Designing a nanobody against an ArsC/Spx/MgsR family protein

The target is an ArsC/Spx/MgsR family protein from Lactococcus petauri.

Target sequence: MIKVYIRIGCTSCYNTIDWFEKYKIKIKIIDINDITKRDLITALSYTTNGTRDLVKQRNRVTNKSRNKLKLLNEMNFNEGLCYLKSNTDILRSPIVLDKEKIVVGYNRDELRMFLSPEYKKCIIH

Starting nanobody, numbered sequentially along the chain: DVQLQESGGGLVQAGGSLRLSCAASGSITSLLLVGWWRQAPGKEREFVARILAGPYIRLADSVKGRFTISIDSAENTLALQMNRLKPEDTAVYYCFAQSGDEYWGQGTQVTVSS

Here is the predicted structure of the unmutated complex.
């Protein structure tokens, strides 16, 4: 099951959903603030650079979020995981996740990974 | 746990109009996606229209210009205004919502006579 974690008001999130709808690929749409620790662990396992790949860039956020990003950089894995679960406002959106892969942000080239024969045949129920 | 109940279906002559409503047991504006699907006899269920959280509306090409989807926050209902109805619009219309889990209504019959 492909999960798409979205933020309300996020154009990249809506473009990503439109892409999946265009290709008739079934997805589960979830509010990013409801992301589970289990899904965070799974997402981190697919990243190259750990939490850095899942969080907003420091120069593109408010002062409040910038301080959260600074604090996160000083944490170990378990501390960082709990911190992200409690501070979902610093996560990038959308986060597209299944059992094998992750796509962070709207990225049409990376989304093509979901065009496998299995996903091309999925119908929204 | 959201329960959805459709109303407003019925028999109408071609060219006529119907307004479908969908009542939700929980706050409809807290749902990430709400919309309408339909299923004609012997066919697969097909997409009609949906609203993503905020103003992002999408309609199927076959109903663009004829159907309008809206939310009444005060009544906590999702509506589908169907104008210039055609016999091919004949189907059971299902209210649908998604916010993690999927929720389906039981459906309401719309029959368009020529």
């Amino acid at each position: 099951m492909i999960k798409v974690y979205i933020r309300i008001g996020c154009t990249s999130c809506y473009n990503t959903i439109d892409w999946f709808e265009k290709y008739k690929i079934k997805i589960k749409i979830i509010d990013i603030n409801d992301i589970t620790k289990r899904d965070l662990i799974t997402a981190l396992s697919y990243t190259t650079n750990g939490t850095r790949d899942l969080v907003k860039q420091r120069n593109r956020v408010t002062n409040k979020s910038r301080n959260k990003l600074k604090l996160l950089n000083e944490m170990n894995f378990n501390e960082g995981l709990c911190y992200l679960k409690s501070n979902t406002d610093i996560l990038r959106s959308p986060i597209v996740l299944d059992k094998e892969k992750i796509v962070v942000g709207y990225n049409r080239d990376e989304l093509r990974m979901f065009l496998s024969p299995e996903y091309k045949k999925c119908i929204i129920h | 746990d959201v329960q959805l109940q459709e109303s407003g279906g019925g028999l109408v002559q071609a060219g006529g109009s119907l307004r479908l409503s969908c009542a939700a047991s929980g706050s409809i504006t807290s749902l990430l996606l709400v919309g309408w699907w339909r299923q004609a006899p012997g066919k697969e269920r097909e997409f009609v229209a949906r609203i993503l959280a905020g103003p992002y509306i999408r309609l199927a090409d076959s109903v663009k210009g004829r159907f309008t989807i809206s939310i009444d926050s005060a009544e906590n209902t999702l509506a589908l205004q169907m104008n210039r109805l055609k016999p091919e619009d004949t189907a059971v219309y299902y209210c649908f919502a998604q916010s993690g889990d999927e929720y389906w209504g039981q459906g309401t019959q719309v029959t368009v006579s020529s």

All structures and binding effects here are computed estimates, and none has been tested by experiment.

1. L32R: keep or toss, going by predicted binding? Result: Toss; modeled binding is far worse, with no reliable placement on the target. In the starting binder, L32 of CDR1 nestles against target I6, I8, I29, I30 and D31. This patch is mostly hydrocarbon and probably cannot accommodate arginine's charge. The starting sequence remains the template, meaning the best design so far, on which each new change is made.

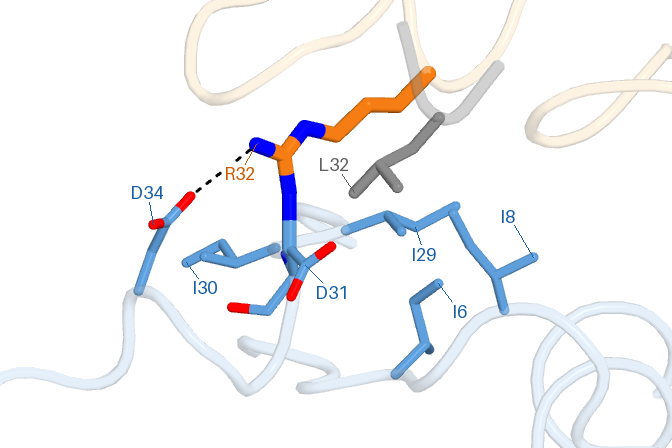
L32R near target I6, I8, I29, I30 and D31, with the old side chain in gray, the new one in orange and target residues in blue. In every panel, a dashed line is a polar contact in that particular model; the text counts only contacts that most of the models share.

2. True or false: A53P strengthens predicted binding. Result: True, modeled binding improves. In CDR2, the binder's A53 rests against target I8 and hydrogen-bonds through its backbone to target Y14. Proline preserves both interactions and also leans on Y14. Its ring may help by stiffening the loop in a suitable shape. A53P joins the template.

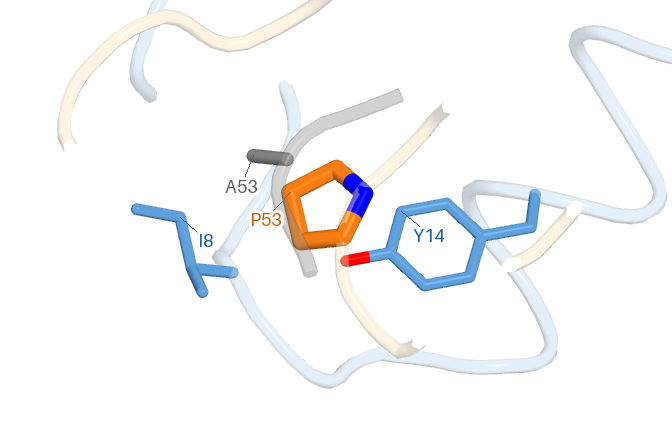
A53P with target I8 and Y14.

3. What is the predicted binding consequence of L32D? Result: Decline. The drop is large, and the complex cannot be modeled with confidence. Aspartate brings a short, charged side chain to where the binder's leucine meets the target's isoleucine cluster. Burying that charge is likely costly, and nearby target D31 may repel it. The template retains L32.

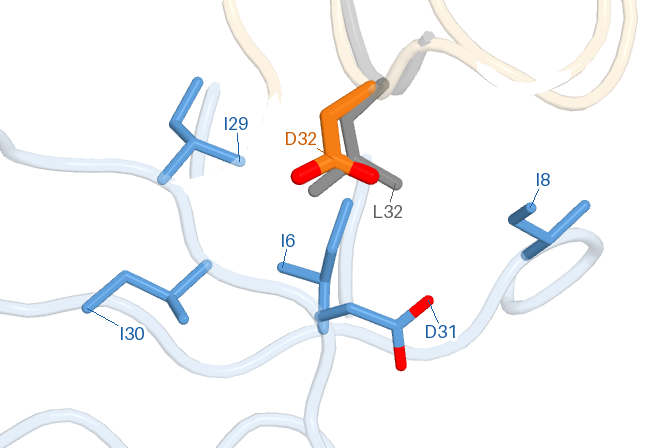
L32D laid onto the template's pose, with target I6, I8, I29, I30 and D31.

4. Is the binder expected to bind better with R50L? Result: No, much worse in the prediction, which yields no dependable binding arrangement. In the template, R50 of CDR2 forms a salt bridge with E21 on a target helix. Leucine is shorter and uncharged, so it presumably leaves this acidic residue short of a partner. R50 stays.

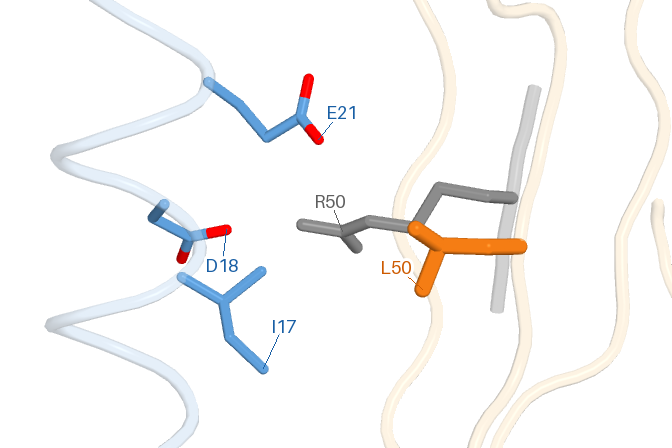
R50L with target I17, D18 and E21.

5. Does the R58P design gain or lose predicted affinity? Result: It loses a great deal of modeled affinity, and its position on the target becomes uncertain. The template's R58, in CDR2, makes salt bridges with target D18 and E21. Proline removes the positive charge and may also distort the backbone; this design cannot separate the two effects. R58 stays.

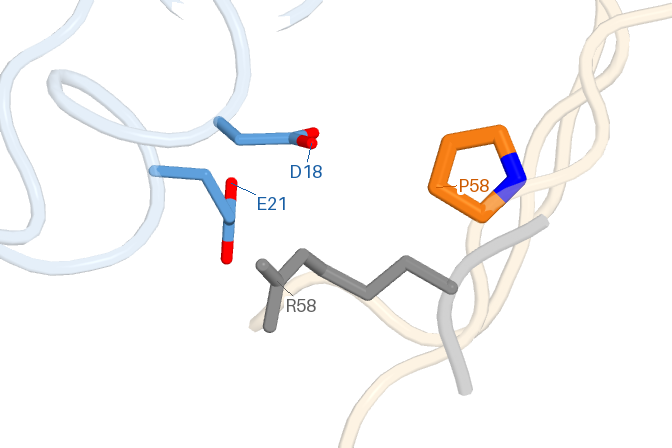
R58P with target D18 and E21.

6. P53E: keep or toss, as far as predicted binding goes? Result: Toss; computed binding falls sharply, and no convincing complex emerges. The binder's P53 lies against target I8 and Y14, with a backbone hydrogen bond to the latter. A long, flexible, negatively charged glutamate seems poorly suited to these largely nonpolar neighbors. The template retains proline.

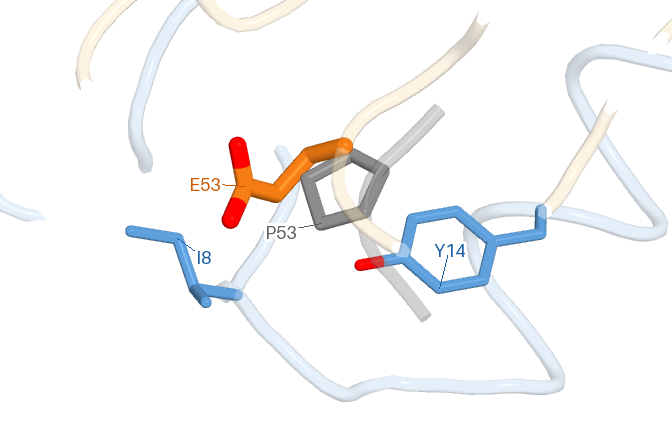
P53E with target I8 and Y14.

7. True or false: L33K strengthens predicted binding. Result: True, and the modeled improvement is large. The binder's L33, in CDR1, only grazes target E21 and I29. Lysine forms a salt bridge with E21 while lying against I29. It appears to suit this boundary because it offers a hydrocarbon stem to the isoleucine and a positive tip to the glutamate. L33K is carried forward alongside A53P.

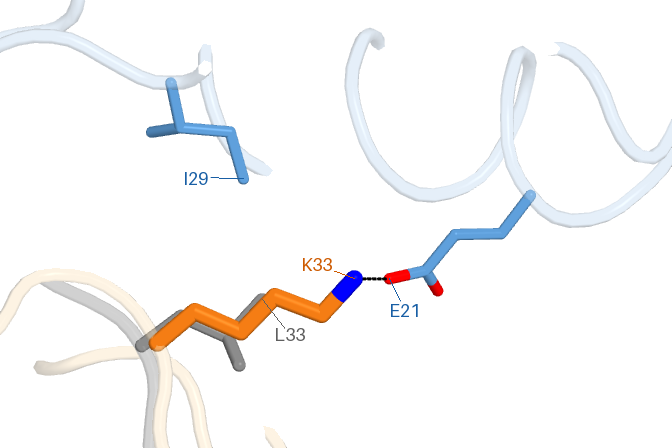
L33K with target E21 and I29.

8. What verdict describes the predicted effect of L32K on binding? Result: Decline. It is steep, and the model finds no trustworthy fit. Although next to K33 in the binder, L32 faces different surroundings, dominated by target I6, I8, I29 and I30. As with arginine and aspartate, the likely problem is a charge among nonpolar side chains, even with target D31 close by. L32 stays.

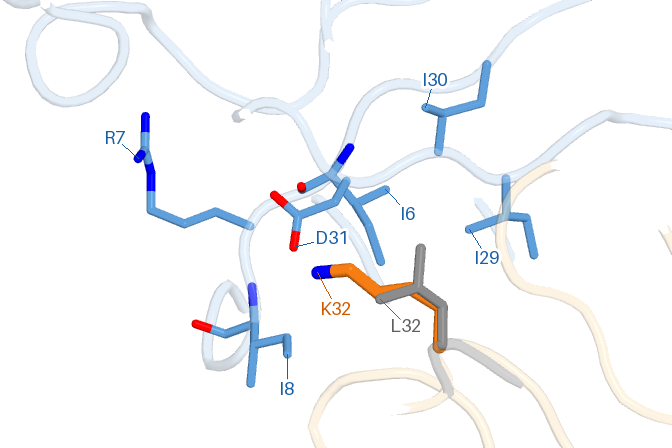
L32K laid onto the template's pose, with target I6, I8, I29, I30 and D31.

9. Does the binder bind better with S99H, according to the prediction? Result: No, modeled binding is about the same. The binder's S99, in CDR3, just brushes target I29. Histidine brushes I29 and D34 without making a substantial interaction, which suggests that this position lies at the margin of the interface. The template retains serine.

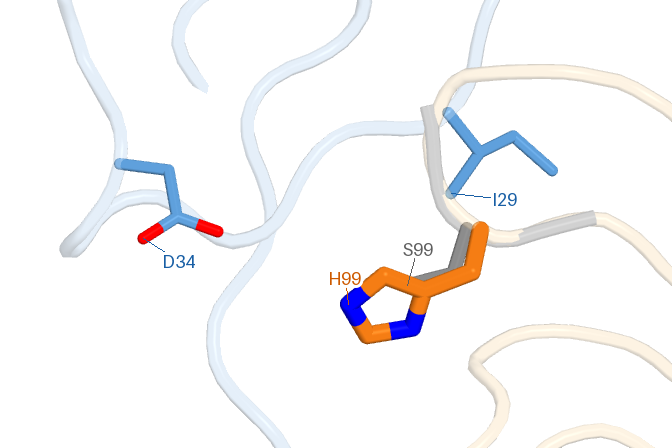
S99H with target I29 and D34.

10. Tell me whether the Y56H design gains or loses predicted affinity. Result: It gains affinity in the model. The binder's Y56, in CDR2, sits against target Y14. Histidine maintains that contact and also meets target D18, hydrogen-bonding to it. Nearby, binder R58 gives up its salt bridge with D18 and settles against E21, while binder P53 no longer leans on Y14. A ring that serves both Y14 and D18 plausibly outweighs those losses. Y56H joins A53P and L33K in the template.

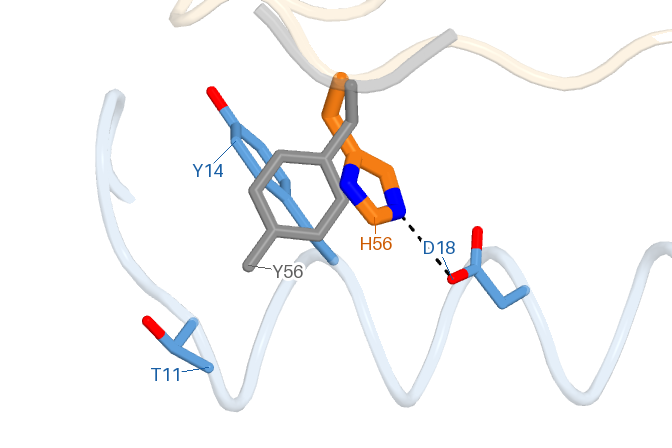
Y56H with target T11, Y14 and D18.

11. Judged on predicted binding, is G100N one to keep or toss? Result: Toss; modeled binding worsens greatly. In CDR3, the binder's G100 forms a backbone-to-backbone hydrogen bond with I29 on a target strand. Asparagine instead touches and hydrogen-bonds to target D34. Binder K33 and Q98 both lose their hold on I29, and Q98 loses its hydrogen bond to the backbone of target I27. Adding a side chain apparently pulls the loop out of alignment with the strand. G100 stays.

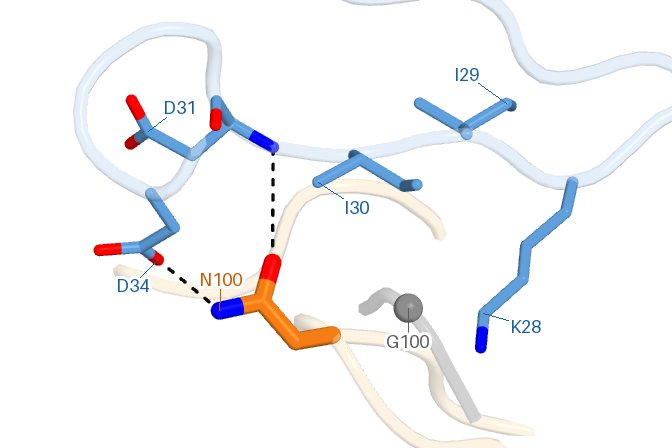
G100N with target K28, I29, I30, D31 and D34.

12. True or false: Q98Y strengthens predicted binding. Result: False; computed binding gets much weaker. The binder's Q98, in CDR3, lies against target I29 and hydrogen-bonds to the backbone of I27. Tyrosine still lies against I29, but its hydrogen bond goes to the I29 backbone, and binder L32 loses contact with target I6, I8 and I30. The bulky ring may lever CDR1 away from the hydrophobic patch. Q98 stays.

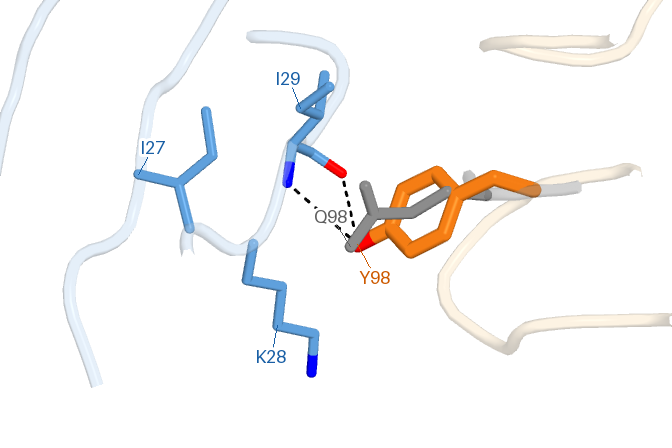
Q98Y with target I27, K28 and I29.

13. Describe the predicted binding consequence of Q98R. Result: Decline. Arginine reproduces neither the glutamine's hydrogen bond to target I27 nor its fit against I29. It also places a positive charge close to target K26, so repulsion probably adds to the cost of the missing contacts. The template is unchanged.

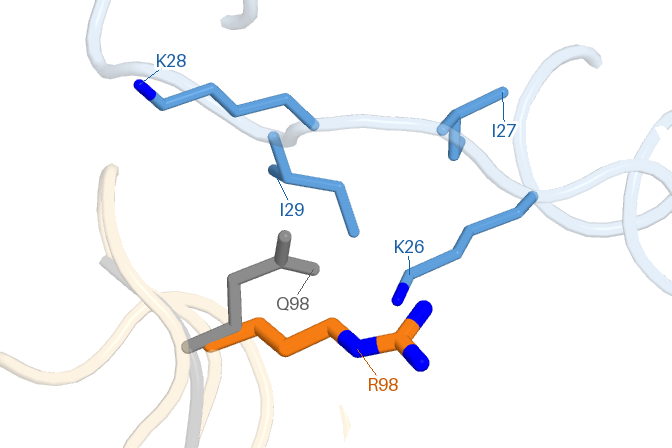
Q98R with target K26, I27, K28 and I29.

14. Is binding predicted to be better with Q98D? Result: No, it is computed to be worse. Aspartate makes only glancing contact with target I27 and I29, and no salt bridge appears despite the target lysines nearby. It is shorter than glutamine and lacks the amide that can donate a hydrogen bond. Together, the changes at binder position 98 suggest that reach and fit matter more than added charge. Q98 stays.

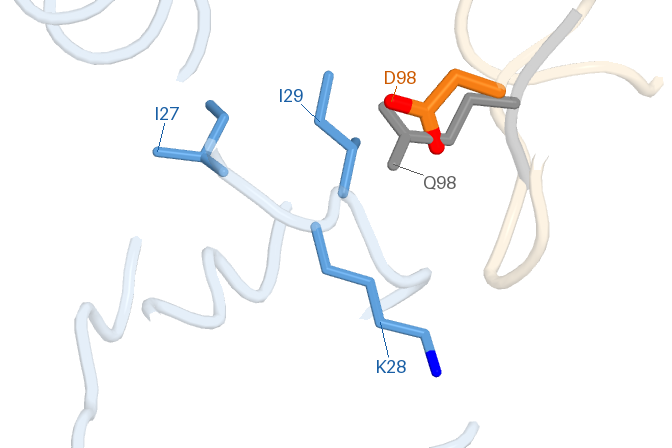
Q98D with target I27, K28 and I29.

15. Does G100I bring a predicted gain or loss of affinity? Result: A large loss of modeled affinity. The glycine's backbone pairing with target I29 gives way to a backbone hydrogen bond to target K28. Binder Q98 loses its interactions with I27 and I29, and binder L32 parts from target I6. Since polar asparagine and nonpolar isoleucine both disrupt this region, the close approach to the strand probably depends on glycine's small size or backbone freedom. G100 stays.

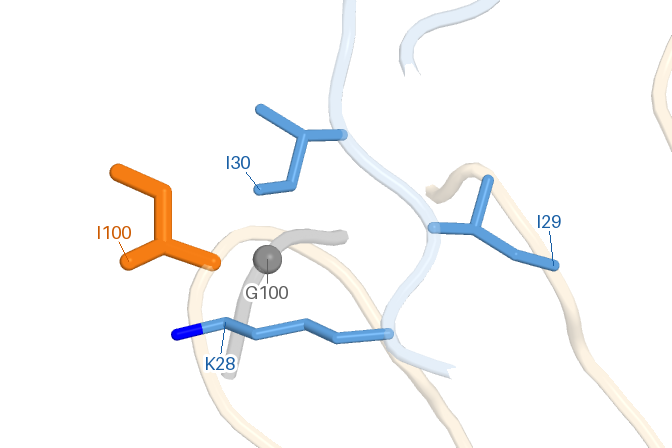
G100I with target K28, I29 and I30.

16. H56Q: keep or toss, on predicted binding? Result: Toss; modeled binding worsens. The binder's H56 fits against target Y14 and D18 and hydrogen-bonds to D18, whereas glutamine only skims Y14 and N15. Binder P53 regains its side-chain contact with Y14, but the salt bridge from binder E102 to target K26 disappears. Polarity alone seems insufficient here; histidine's compact ring may be what positions its hydrogen bond. H56 stays.

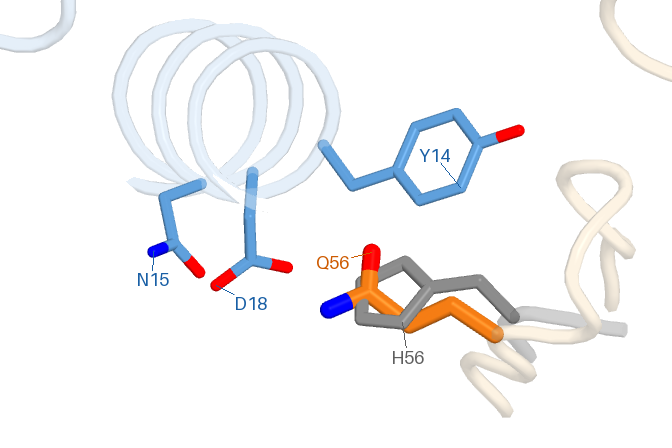
H56Q with target Y14, N15 and D18.

17. True or false: P53T strengthens predicted binding. Result: False; modeled binding is essentially unchanged. Threonine preserves the backbone hydrogen bond to target Y14 but lacks proline's contact with target I8, and binder Q98 loses its bond to I27. The contacts do not explain why these losses cost so little. Proline's ring is evidently dispensable, and a compact, uncharged side chain that restrains the backbone may be enough. The template retains P53.

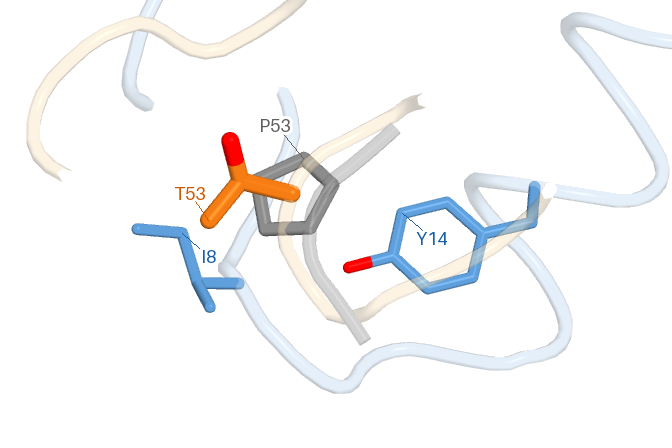
P53T with target I8 and Y14.

18. Sum up the predicted effect of L32W on binding. Result: Decline. The loss is large, even though tryptophan still lies against target I6, I8, I29 and D31. It adds contact with target R7 and gives up I30, a modest exchange that does not by itself explain the drop. The broad, rigid ring may fit the patch less closely than leucine, so being hydrophobic is probably not enough. L32 stays.

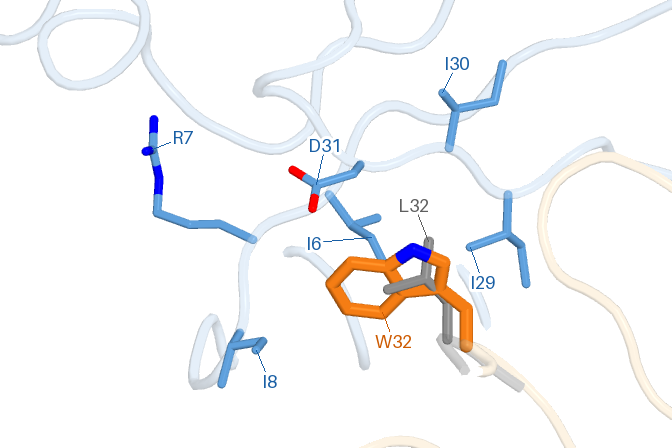
L32W with target I6, R7, I8, I29, I30 and D31.

19. Should the binder bind better with L52V, going by the model? Result: No, predicted binding is far worse. The binder's L52, in CDR2, rests against Y14 and I17 on the target helix. Valine reaches only Y14, and binder L32 also loses its contact with target I8. Being one carbon smaller and branched nearer the backbone, valine likely leaves a gap that loosens the neighboring contacts. L52 stays.

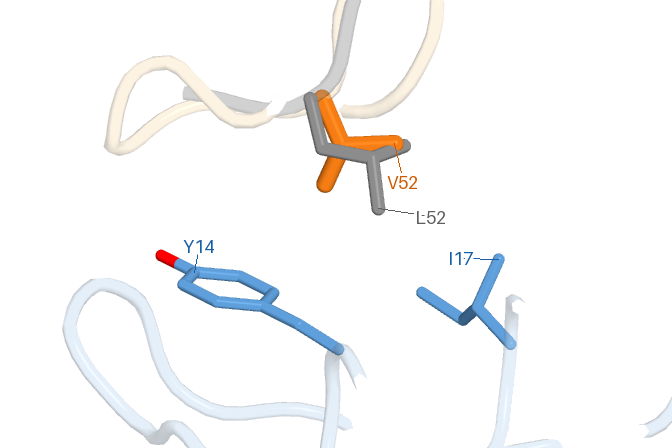
L52V with target Y14 and I17.

The best design overall is the template carrying L33K, A53P and Y56H. It is predicted to bind far better than the starting nanobody, and its interface is modeled with confidence.

Final sequence: DVQLQESGGGLVQAGGSLRLSCAASGSITSLLKVGWWRQAPGKEREFVARILPGPHIRLADSVKGRFTISIDSAENTLALQMNRLKPEDTAVYYCFAQSGDEYWGQGTQVTVSS

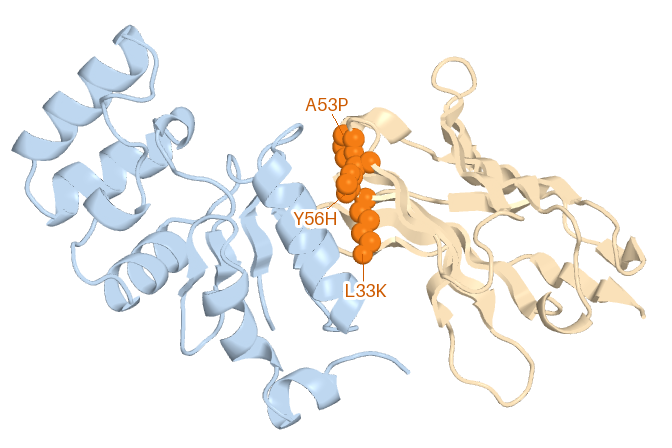
The whole final complex, with the target in pale blue, the binder in pale orange and side chains that differ from the start as orange spheres.

What does this target want from a binder? The predictions favor closely fitted hydrophobic side chains. Leucine at binder position 32 covers the patch formed by target I6, I8, I29 and I30, and leucine at 52 spans target Y14 and I17. Avoid charge of either sign or a bulky tryptophan at 32, and avoid shortening 52.

Along the target's helix, the predictions favor positive charges and a hydrogen-bonding ring. Binder K33, R50 and R58 all pair with target E21, and R50 also reaches D18, so both arginines are worth preserving. At binder position 56, histidine meets both Y14 and D18 and is favored over tyrosine or glutamine. Position 53 suits proline or threonine, with its backbone bonded to Y14; avoid glutamate there.

Along the target's strand, the predictions favor glycine at binder position 100 for backbone pairing with I29, and glutamine at 98 over an aromatic or charged replacement. Position 99 accepts serine or histidine. Binder D101 and E102 form salt bridges with target K28 and K26, respectively, though no design tests their contribution. Above all, avoid changes that make a new local contact while displacing L32 from its patch or CDR3 from the strand.